The target is a type II toxin-antitoxin system VapC family toxin from a Gammaproteobacteria bacterium.

Target sequence: MFAIDTNVLIRYLVNDDAAQGARARALVEREHVWVSKTVVLESAWVLEAVYGFSRKDVITALEAFFGLATVQVEDEAVVARALACARAGMDVADALHVAGTPAEAEAFLTFDRALARSRPKSPRVQLVP

Starting minibinder: SLPEFTEEEHTITFTNLQVNVALKRAKKELKEVLADGSVENRAQRIRDLRALIKSLRPLRVDINARYAEMTEAMEAAQ

The two are predicted to dock like this:
């Protein structure tokens, strides 16, 4: 099993470099690959901010990639919840930070009024007092 | 949990991303060629870019309806 970086993931998805795209596809077809939560975050940002894909297209692409038989993602349940929240409109970074909050945390604290108003079922999201 | 994709749905999803990148590049290049009268073989370049854009658009397939069906099936199974 190999961990992959953001660039390998992006080359696989968008195939905008023929040589690197071919190598990324060969890797994922023949080997088990692992993706960290920080690579999920960076990949989402690159696809939206650099490539200009819509939020929904970014989330669908990432879910399709993590659904491949040879692909494993760190904390899959956390990532799945984060991607569902992001599809519903939450910023992807916020969604990952909130979804990754440990169960023993009393709340996720923020200065972002819009995020505090999102009111996910869990965790509680509150303004800093 | 993550949605399950069939092999066809994976192919459609990744192909759509790649086609969108190619379209964005072709449209950007066309805009640049149209703005610069000094481009070598300009008329031919414009024709080729317009033909490319026309050929790329129908390669995209709407996956959103299939995604909604997968999500509904997952929720019903819970």
């Amino acid at each position: 099993m190999f961990a992959i970086d953001t660039n390998v993931l992006i080359r696989y998805l968008v195939n905008d470099d023929a040589a690197q795209g071919a190598r990324a596809r060969a890797l994922v077809e023949r080997e088990h690959v692992w993706v960290s939560k920080t690579v999920v975050l960076e990949s989402a940002w690159v696809l939206e901010a650099v490539y200009g894909f819509s939020r929904k297209d970014v989330i669908t692409a990432l879910e399709a990639f993590f659904g491949l038989a040879t692909v494993q993602v760190e904390d899959e349940a956390v990532v799945a919840r984060a991607l569902a929240c992001a599809r519903a409109g939450m910023d992807v970074a916020d969604a990952l930070h909130v979804a990754g909050t440990p169960a023993e945390a009393e709340a996720f604290l923020t200065f972002d009024r819009a995020l505090a108003r999102s009111r996910p079922k869990s965790p509680r999201v509150q303004l800093v007092p | 949990s993550l949605p399950e994709f069939t092999e066809e749905e994976h192919t459609i999803t990744f192909t759509n991303l790649q086609v969108n990148v190619a379209l964005k590049r072709a449209k950007k290049e066309l805009k640049e060629v149209l703005a610069d009268g000094s481009v070598e073989n300009r008329a031919q370049r414009i024709r080729d870019l317009r033909a490319l854009i026309k050929s790329l658009r129908p390669l995209r397939v709407d996956i959103n309806a299939r995604y909604a069906e997968m999500t509904e099936a997952m929720e019903a199974a819970q």

All structures and binding outcomes here are computed, and none has been checked by experiment.

## F5S/Y67D

Q: Does F5S/Y67D leave binding unchanged?

A: No, predicted binding drops sharply. In the parent, meaning the best design so far, binder Phe5 rests on target Thr60, Glu63 and Ala64, while binder Tyr67 hydrogen-bonds to target Glu63 and Arg87. Without the two rings no reliable complex emerges, though either loss could be responsible.

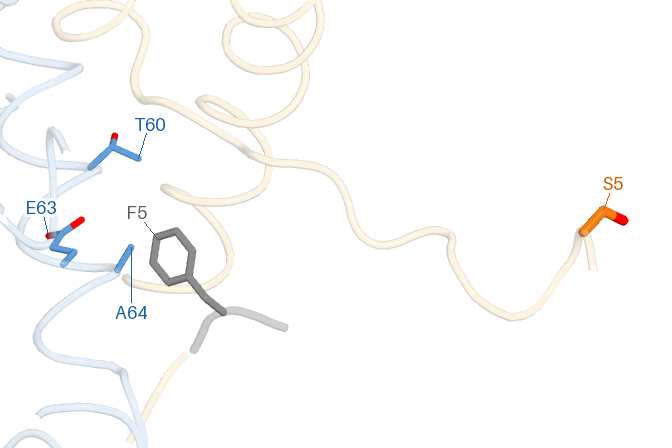
F5S overlaid on the parent's pose, with the old side chain gray, the new one orange and target Thr60, Glu63 and Ala64 blue. Dashes in these pictures mark polar contacts in a single prediction; the text goes by what most predictions agree on, which may be fewer bonds.

## L59Q/E72A

Q: Would L59Q/E72A be a gain or a loss for binding?

A: A predicted gain, and this mutant becomes the parent. Both positions lie on the binder's second helix and make no lasting target contact before or after. Binder Gln18 and Arg25 gain hydrogen bonds to the target backbone, so the effect may be indirect.

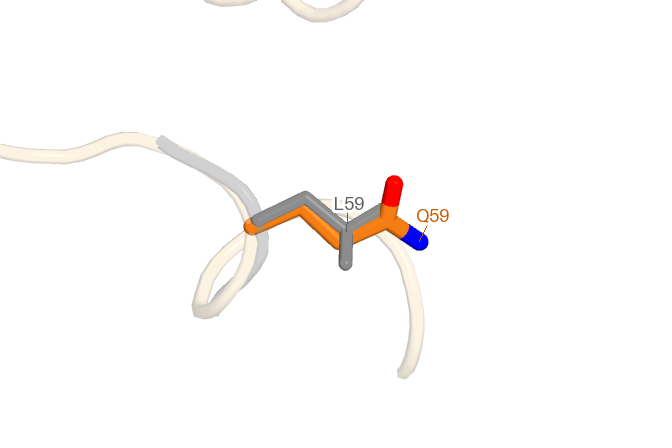
L59Q, with no target residue near enough to draw.

## H10N/L17E

Q: Would H10N/L17E strengthen the binder's grip?

A: No, the modelled grip is far weaker, with no dependable pose. On the parent's first helix, His10 hydrogen-bonds to the backbone of target Ala64, and Leu17 nestles among target Leu13, Val14, Phe53 and Ala61. Burying a charge in that greasy patch is probably costly, though the mutations are not separated.

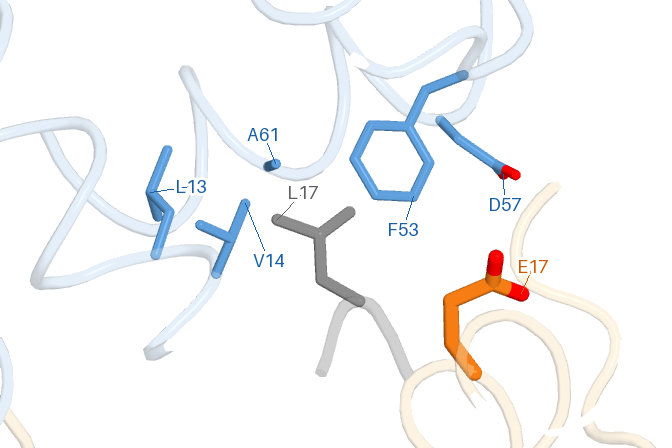
L17E overlaid on the parent's pose, beside target Leu13, Val14, Phe53 and Ala61.

## E69A/E75A

Q: If the binder carried E69A/E75A, would binding get stronger?

A: Yes, it is predicted to get much stronger, and both mutations carry forward. Neither second-helix position steadily touches the target as glutamate or alanine, so direct contacts do not explain it. Elsewhere, binder Gln18 gains a hydrogen bond to the backbone of target Tyr12, and binder Tyr67 gains one to target Asp57.

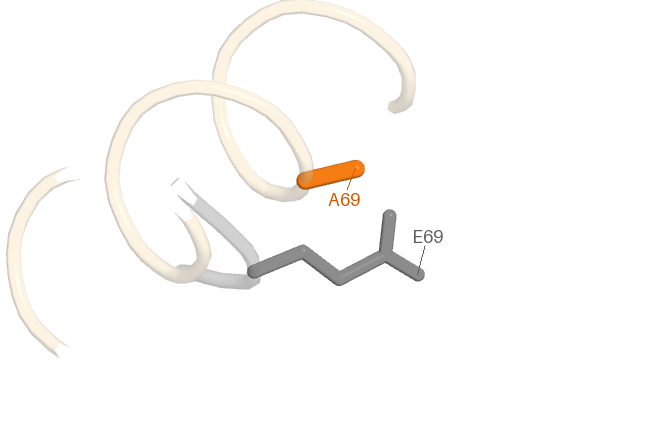
E69A, with the old binder laid onto the new pose and no target residue nearby.

## P3D/F14I

Q: Does P3D/F14I leave binding as it is?

A: No, computed binding falls steeply. Binder Phe14 spans target Tyr12, Leu13, Ala64, Phe65 and Leu68; isoleucine misses Phe65 and Leu68, probably underfilling the pocket. In the binder's opening loop, Asp3 also loses proline's contact with target Glu63.

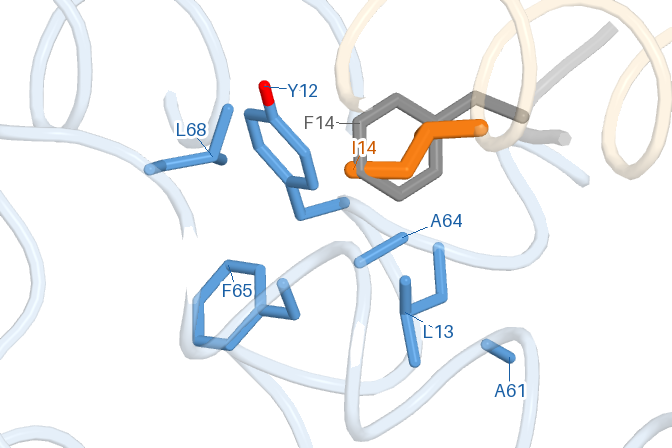
F14I among target Tyr12, Leu13, Ala64, Phe65 and Leu68.

## H10M/N16F

Q: Is H10M/N16F a gain or a loss?

A: A predicted gain, making this the new parent. Binder Met10 keeps histidine's contacts with target Gly67 and Leu68 but gives up its hydrogen bond. Binder Phe16 reaches target Phe53 and Asp57 where asparagine has no stable contact, plausibly widening the buried surface.

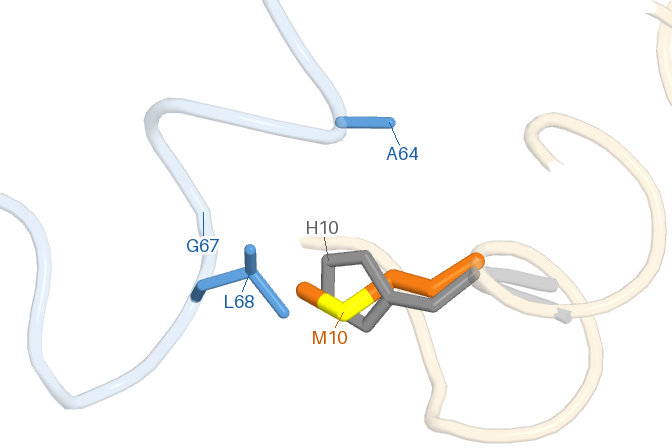
H10M beside target Ala64, Gly67 and Leu68.

## Q18Y/N20Y

Q: Would Q18Y/N20Y tighten the binder's hold?

A: No, the predicted hold weakens. Binder Tyr18 loses glutamine's hydrogen bonds to the backbone of target Tyr12 and Leu13. Binder Tyr20 leans on target Phe53, which asparagine only grazes, but that apparently cannot compensate.

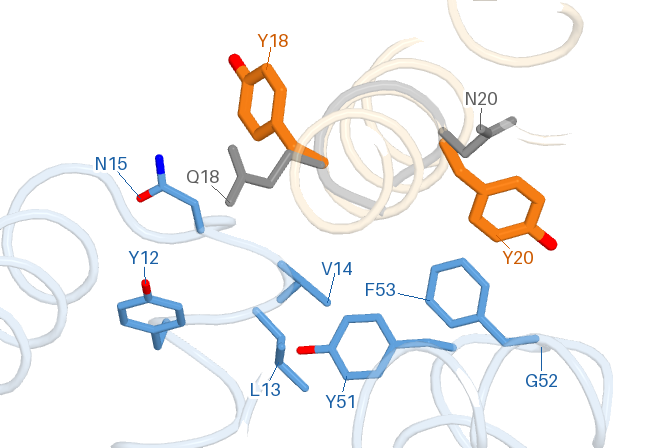
Q18Y/N20Y near target Tyr12, Leu13, Asn15 and Phe53.

## M10S/M74R

Q: With M10S/M74R, would binding get stronger?

A: No, predicted binding stays about the same, and the parent is kept. Binder Ser10 only brushes target Ala64 and Leu68, suggesting methionine's fuller packing is dispensable. Binder position 74 has no steady contact either way.

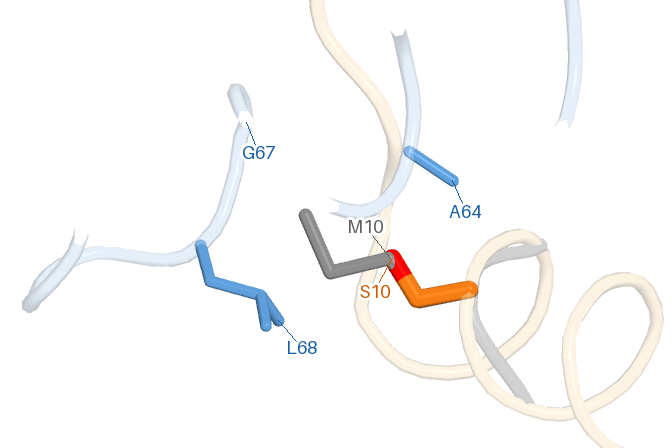
M10S beside target Ala64, Gly67 and Leu68.

## T13V/R25M

Q: Does T13V/R25M leave binding unchanged?

A: Yes, it is predicted to be roughly unchanged, so neither mutation is kept. Binder Val13, shaped much like threonine, retains target Thr60 and Ala64 and adds Ala61. Binder Met25 touches target Asp16 more than arginine does, without evident benefit.

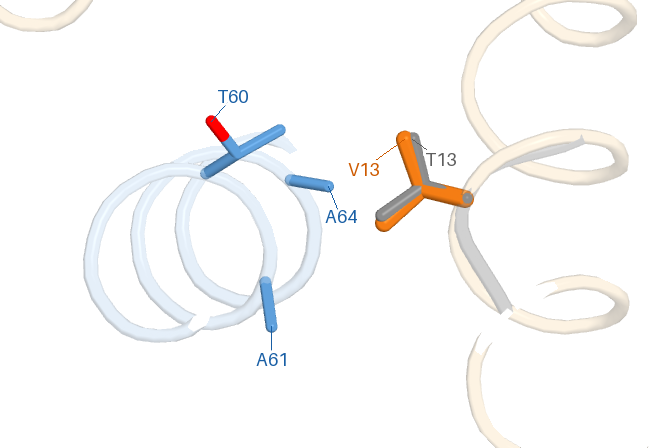
T13V against target Thr60, Ala61 and Ala64.

## F14Y/L17K

Q: Would F14Y/L17K be a gain or a loss?

A: A large predicted loss, leaving no trustworthy pose. Binder Phe14 and Leu17 cover the hydrophobic surface around target Leu13. A new hydroxyl and a positive charge would both have to shed water there, which is likely unfavorable.

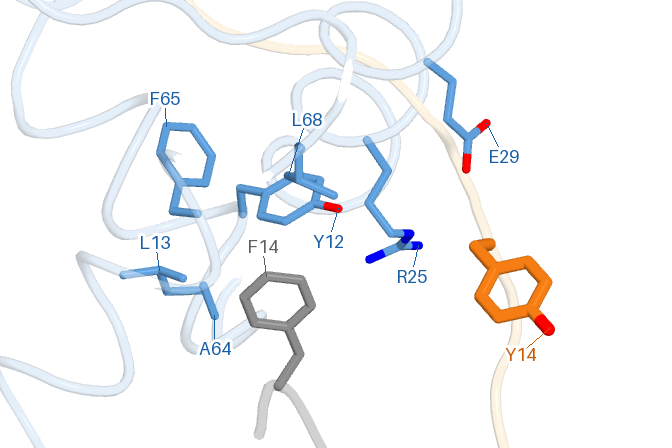
F14Y overlaid on the parent's pose, near target Tyr12, Leu13, Phe65 and Leu68.

## S1N/M10H

Q: Would S1N/M10H strengthen the grip?

A: No, modelled binding stays roughly where it was, and the parent stands. Binder Asn1 skims target Ala80, as serine does. Binder His10 regains its hydrogen bond to the backbone of target Ala64. Since histidine serves about as well as methionine, Phe16 probably explains the H10M/N16F gain.

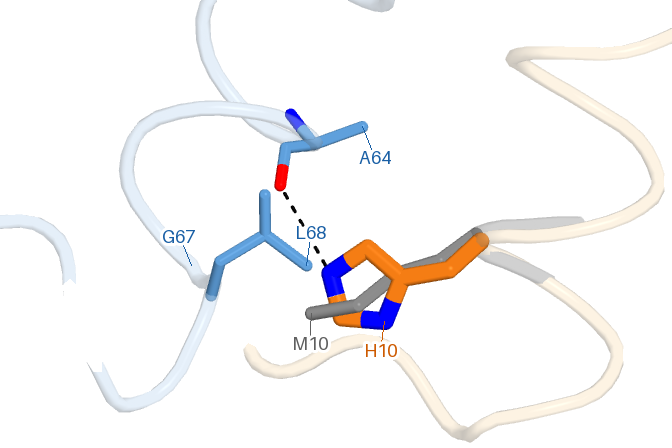
M10H beside target Ala64, Gly67 and Leu68.

## L2H/L17V

Q: If the binder carried L2H/L17V, would it bind more strongly?

A: No, binding is expected to weaken. Binder His2 gains a hydrogen bond to target Glu76 but loses leucine's contact with Ala80. The binder's shorter Val17 trades target Ala61 for Val14, and binder Gln18 loses its bonds to the target backbone, hinting at a shifted helix.

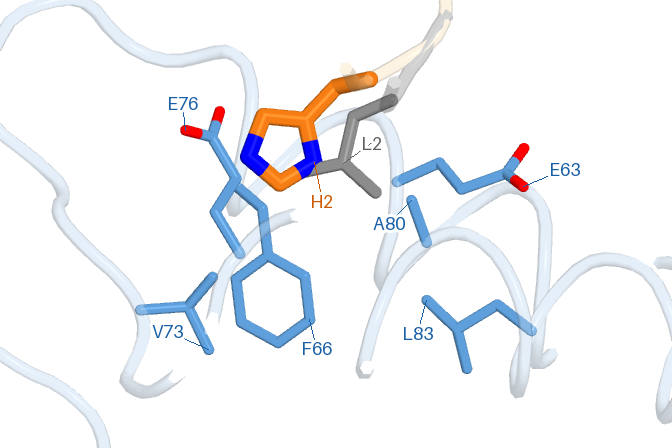
L2H near target Phe66, Glu76 and Ala80.

## S1N/K24E

Q: Does S1N/K24E leave binding the same?

A: Yes, about the same in the prediction, and the parent stays. Binder position 1 still grazes target Ala80. Binder Lys24 only skirts target Tyr51 and Gly52, so glutamate seems to forfeit little by losing them.

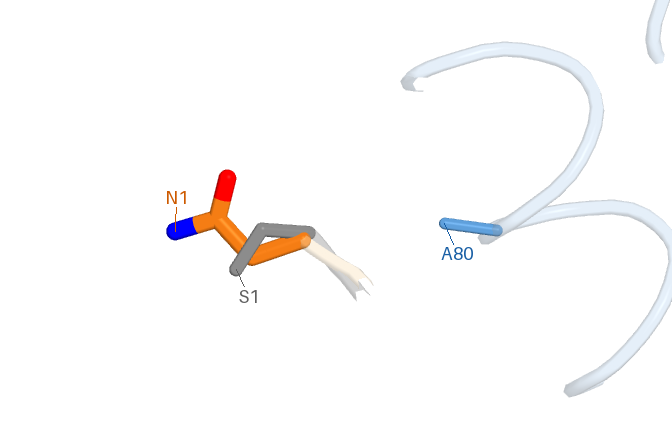
S1N beside target Ala80.

## R25M/A75E

Q: Is R25M/A75E a gain or a loss?

A: Neither, as computed, so the parent remains. Binder Met25 again settles against target Asp16, and binder Glu75 makes a faint new contact with target Lys56. Tolerating this glutamate hints that E69A matters more in the E69A/E75A gain.

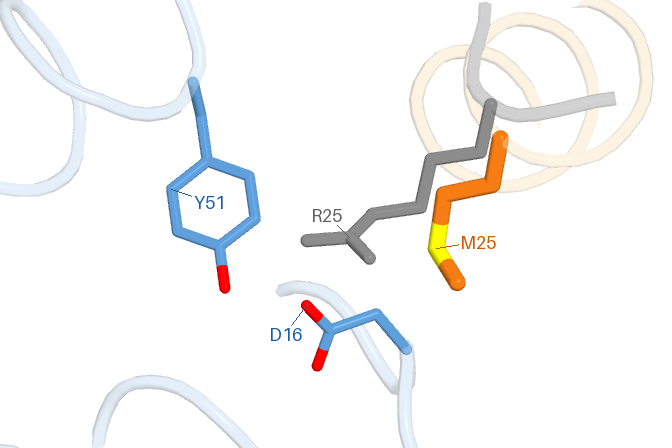
R25M near target Asp16 and Tyr51.

## T13F/Q18D

Q: Would T13F/Q18D firm up the grip?

A: No, the predicted grip weakens greatly, and no convincing complex forms. A ring at binder position 13 may crowd target Thr60 and Ala64, where threonine fits. Binder Asp18 is shorter than glutamine and lacks its amide for donating hydrogen bonds to the target backbone.

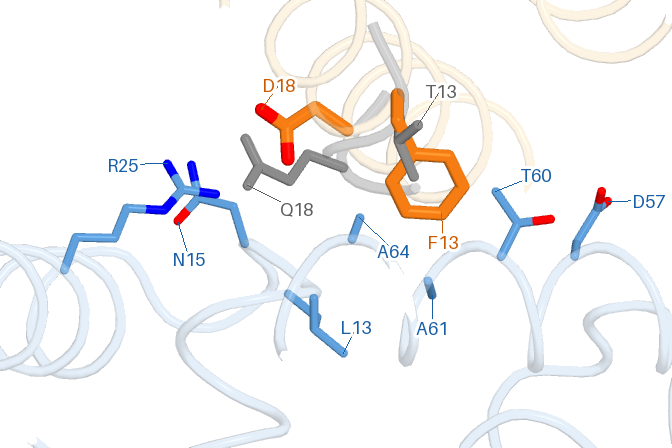
T13F/Q18D near target Leu13, Asn15, Thr60 and Ala64.

## T13L/V21Y

Q: With T13L/V21Y, would binding get stronger?

A: No, it is predicted to be far weaker. Binder Leu13 swaps target Ala64 for Ala61, and binder Tyr21 swaps target Phe53 for Asp16. The binder's Phe14, Phe16 and Leu17 all lose some packing, as though the added bulk props the helix away.

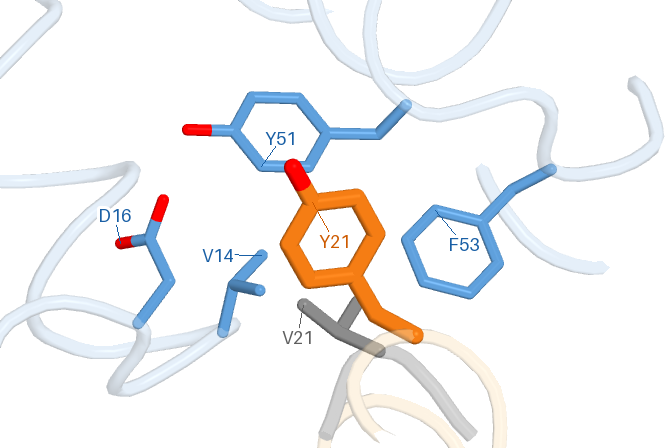
V21Y among target Val14, Asp16, Tyr51 and Phe53.

## F5S/T13K

Q: Does F5S/T13K leave binding unchanged?

A: No, computed binding plunges, with no reliable placement. Binder Phe5 and Thr13 both cover target Thr60 and Ala64. Removing the ring while adding a long, charged neighbor probably spoils that shared patch.

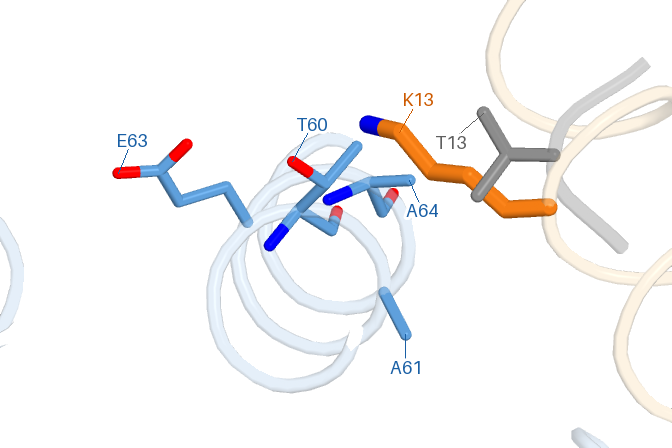
T13K overlaid on the parent's pose, beside target Thr60, Ala61, Glu63 and Ala64.

## L17Y/K24S

Q: Would L17Y/K24S be a gain or a loss?

A: A large predicted loss. Binder Tyr17 hydrogen-bonds to the backbone of target Asp57 and Val58 but leaves Leu13, and binder Gln18 loses its hydrogen bonds. The ring may be too big for leucine's seat. Binder Ser24 gives up only lysine's faint contacts.

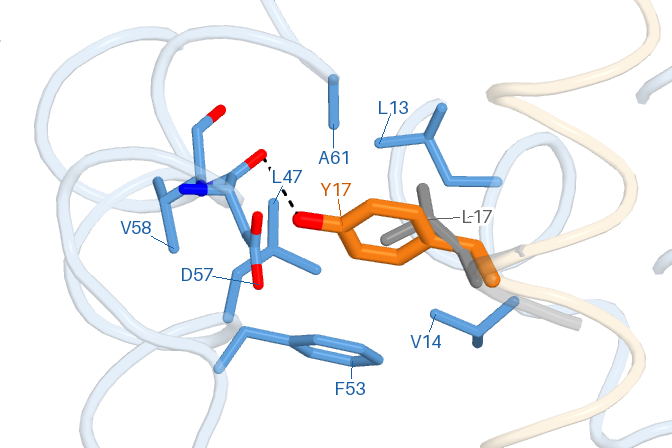
L17Y among target Leu13, Leu47, Phe53, Asp57 and Val58.

## What this target wants

The best design carries H10M/N16F/L59Q/E69A/E72A/E75A and is predicted to bind far better than the start, with a confidently modelled interface.

Final sequence: SLPEFTEEEMTITFTFLQVNVALKRAKKELKEVLADGSVENRAQRIRDLRALIKSLRPQRVDINARYAAMTAAMAAAQ

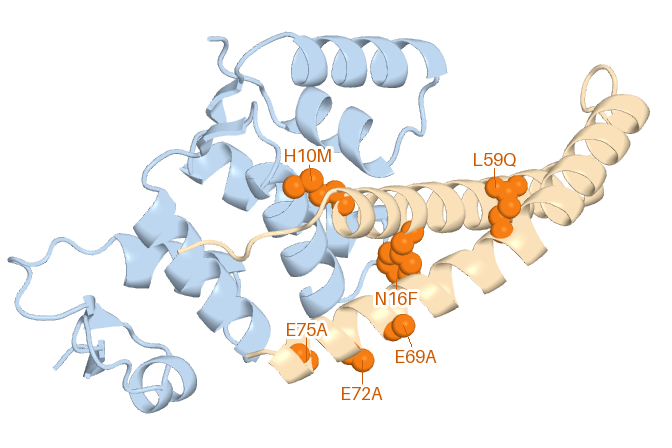
The final complex, with the target pale blue, the binder pale orange and side chains that differ from the start as orange spheres.

The predictions favor a closely fitted hydrophobic face on the binder's first helix: phenylalanine at 14 and 16, leucine at 17 and compact side chains at 13 and 21, with Gln18 hydrogen-bonding to the target backbone. They also favor keeping the binder's flanking Leu2, Pro3, Phe5 and Tyr67, along with the second-helix mutations, whose benefit seems indirect. Binder positions 1, 10, 24 and 25 tolerate the changes tried.

Because the mutations come in pairs, single-position preferences remain inferences. Still, the predictions argue against charge or extra bulk at binder positions 13 and 17, a large ring at 21, shrinking the hydrophobic anchors and replacing Gln18.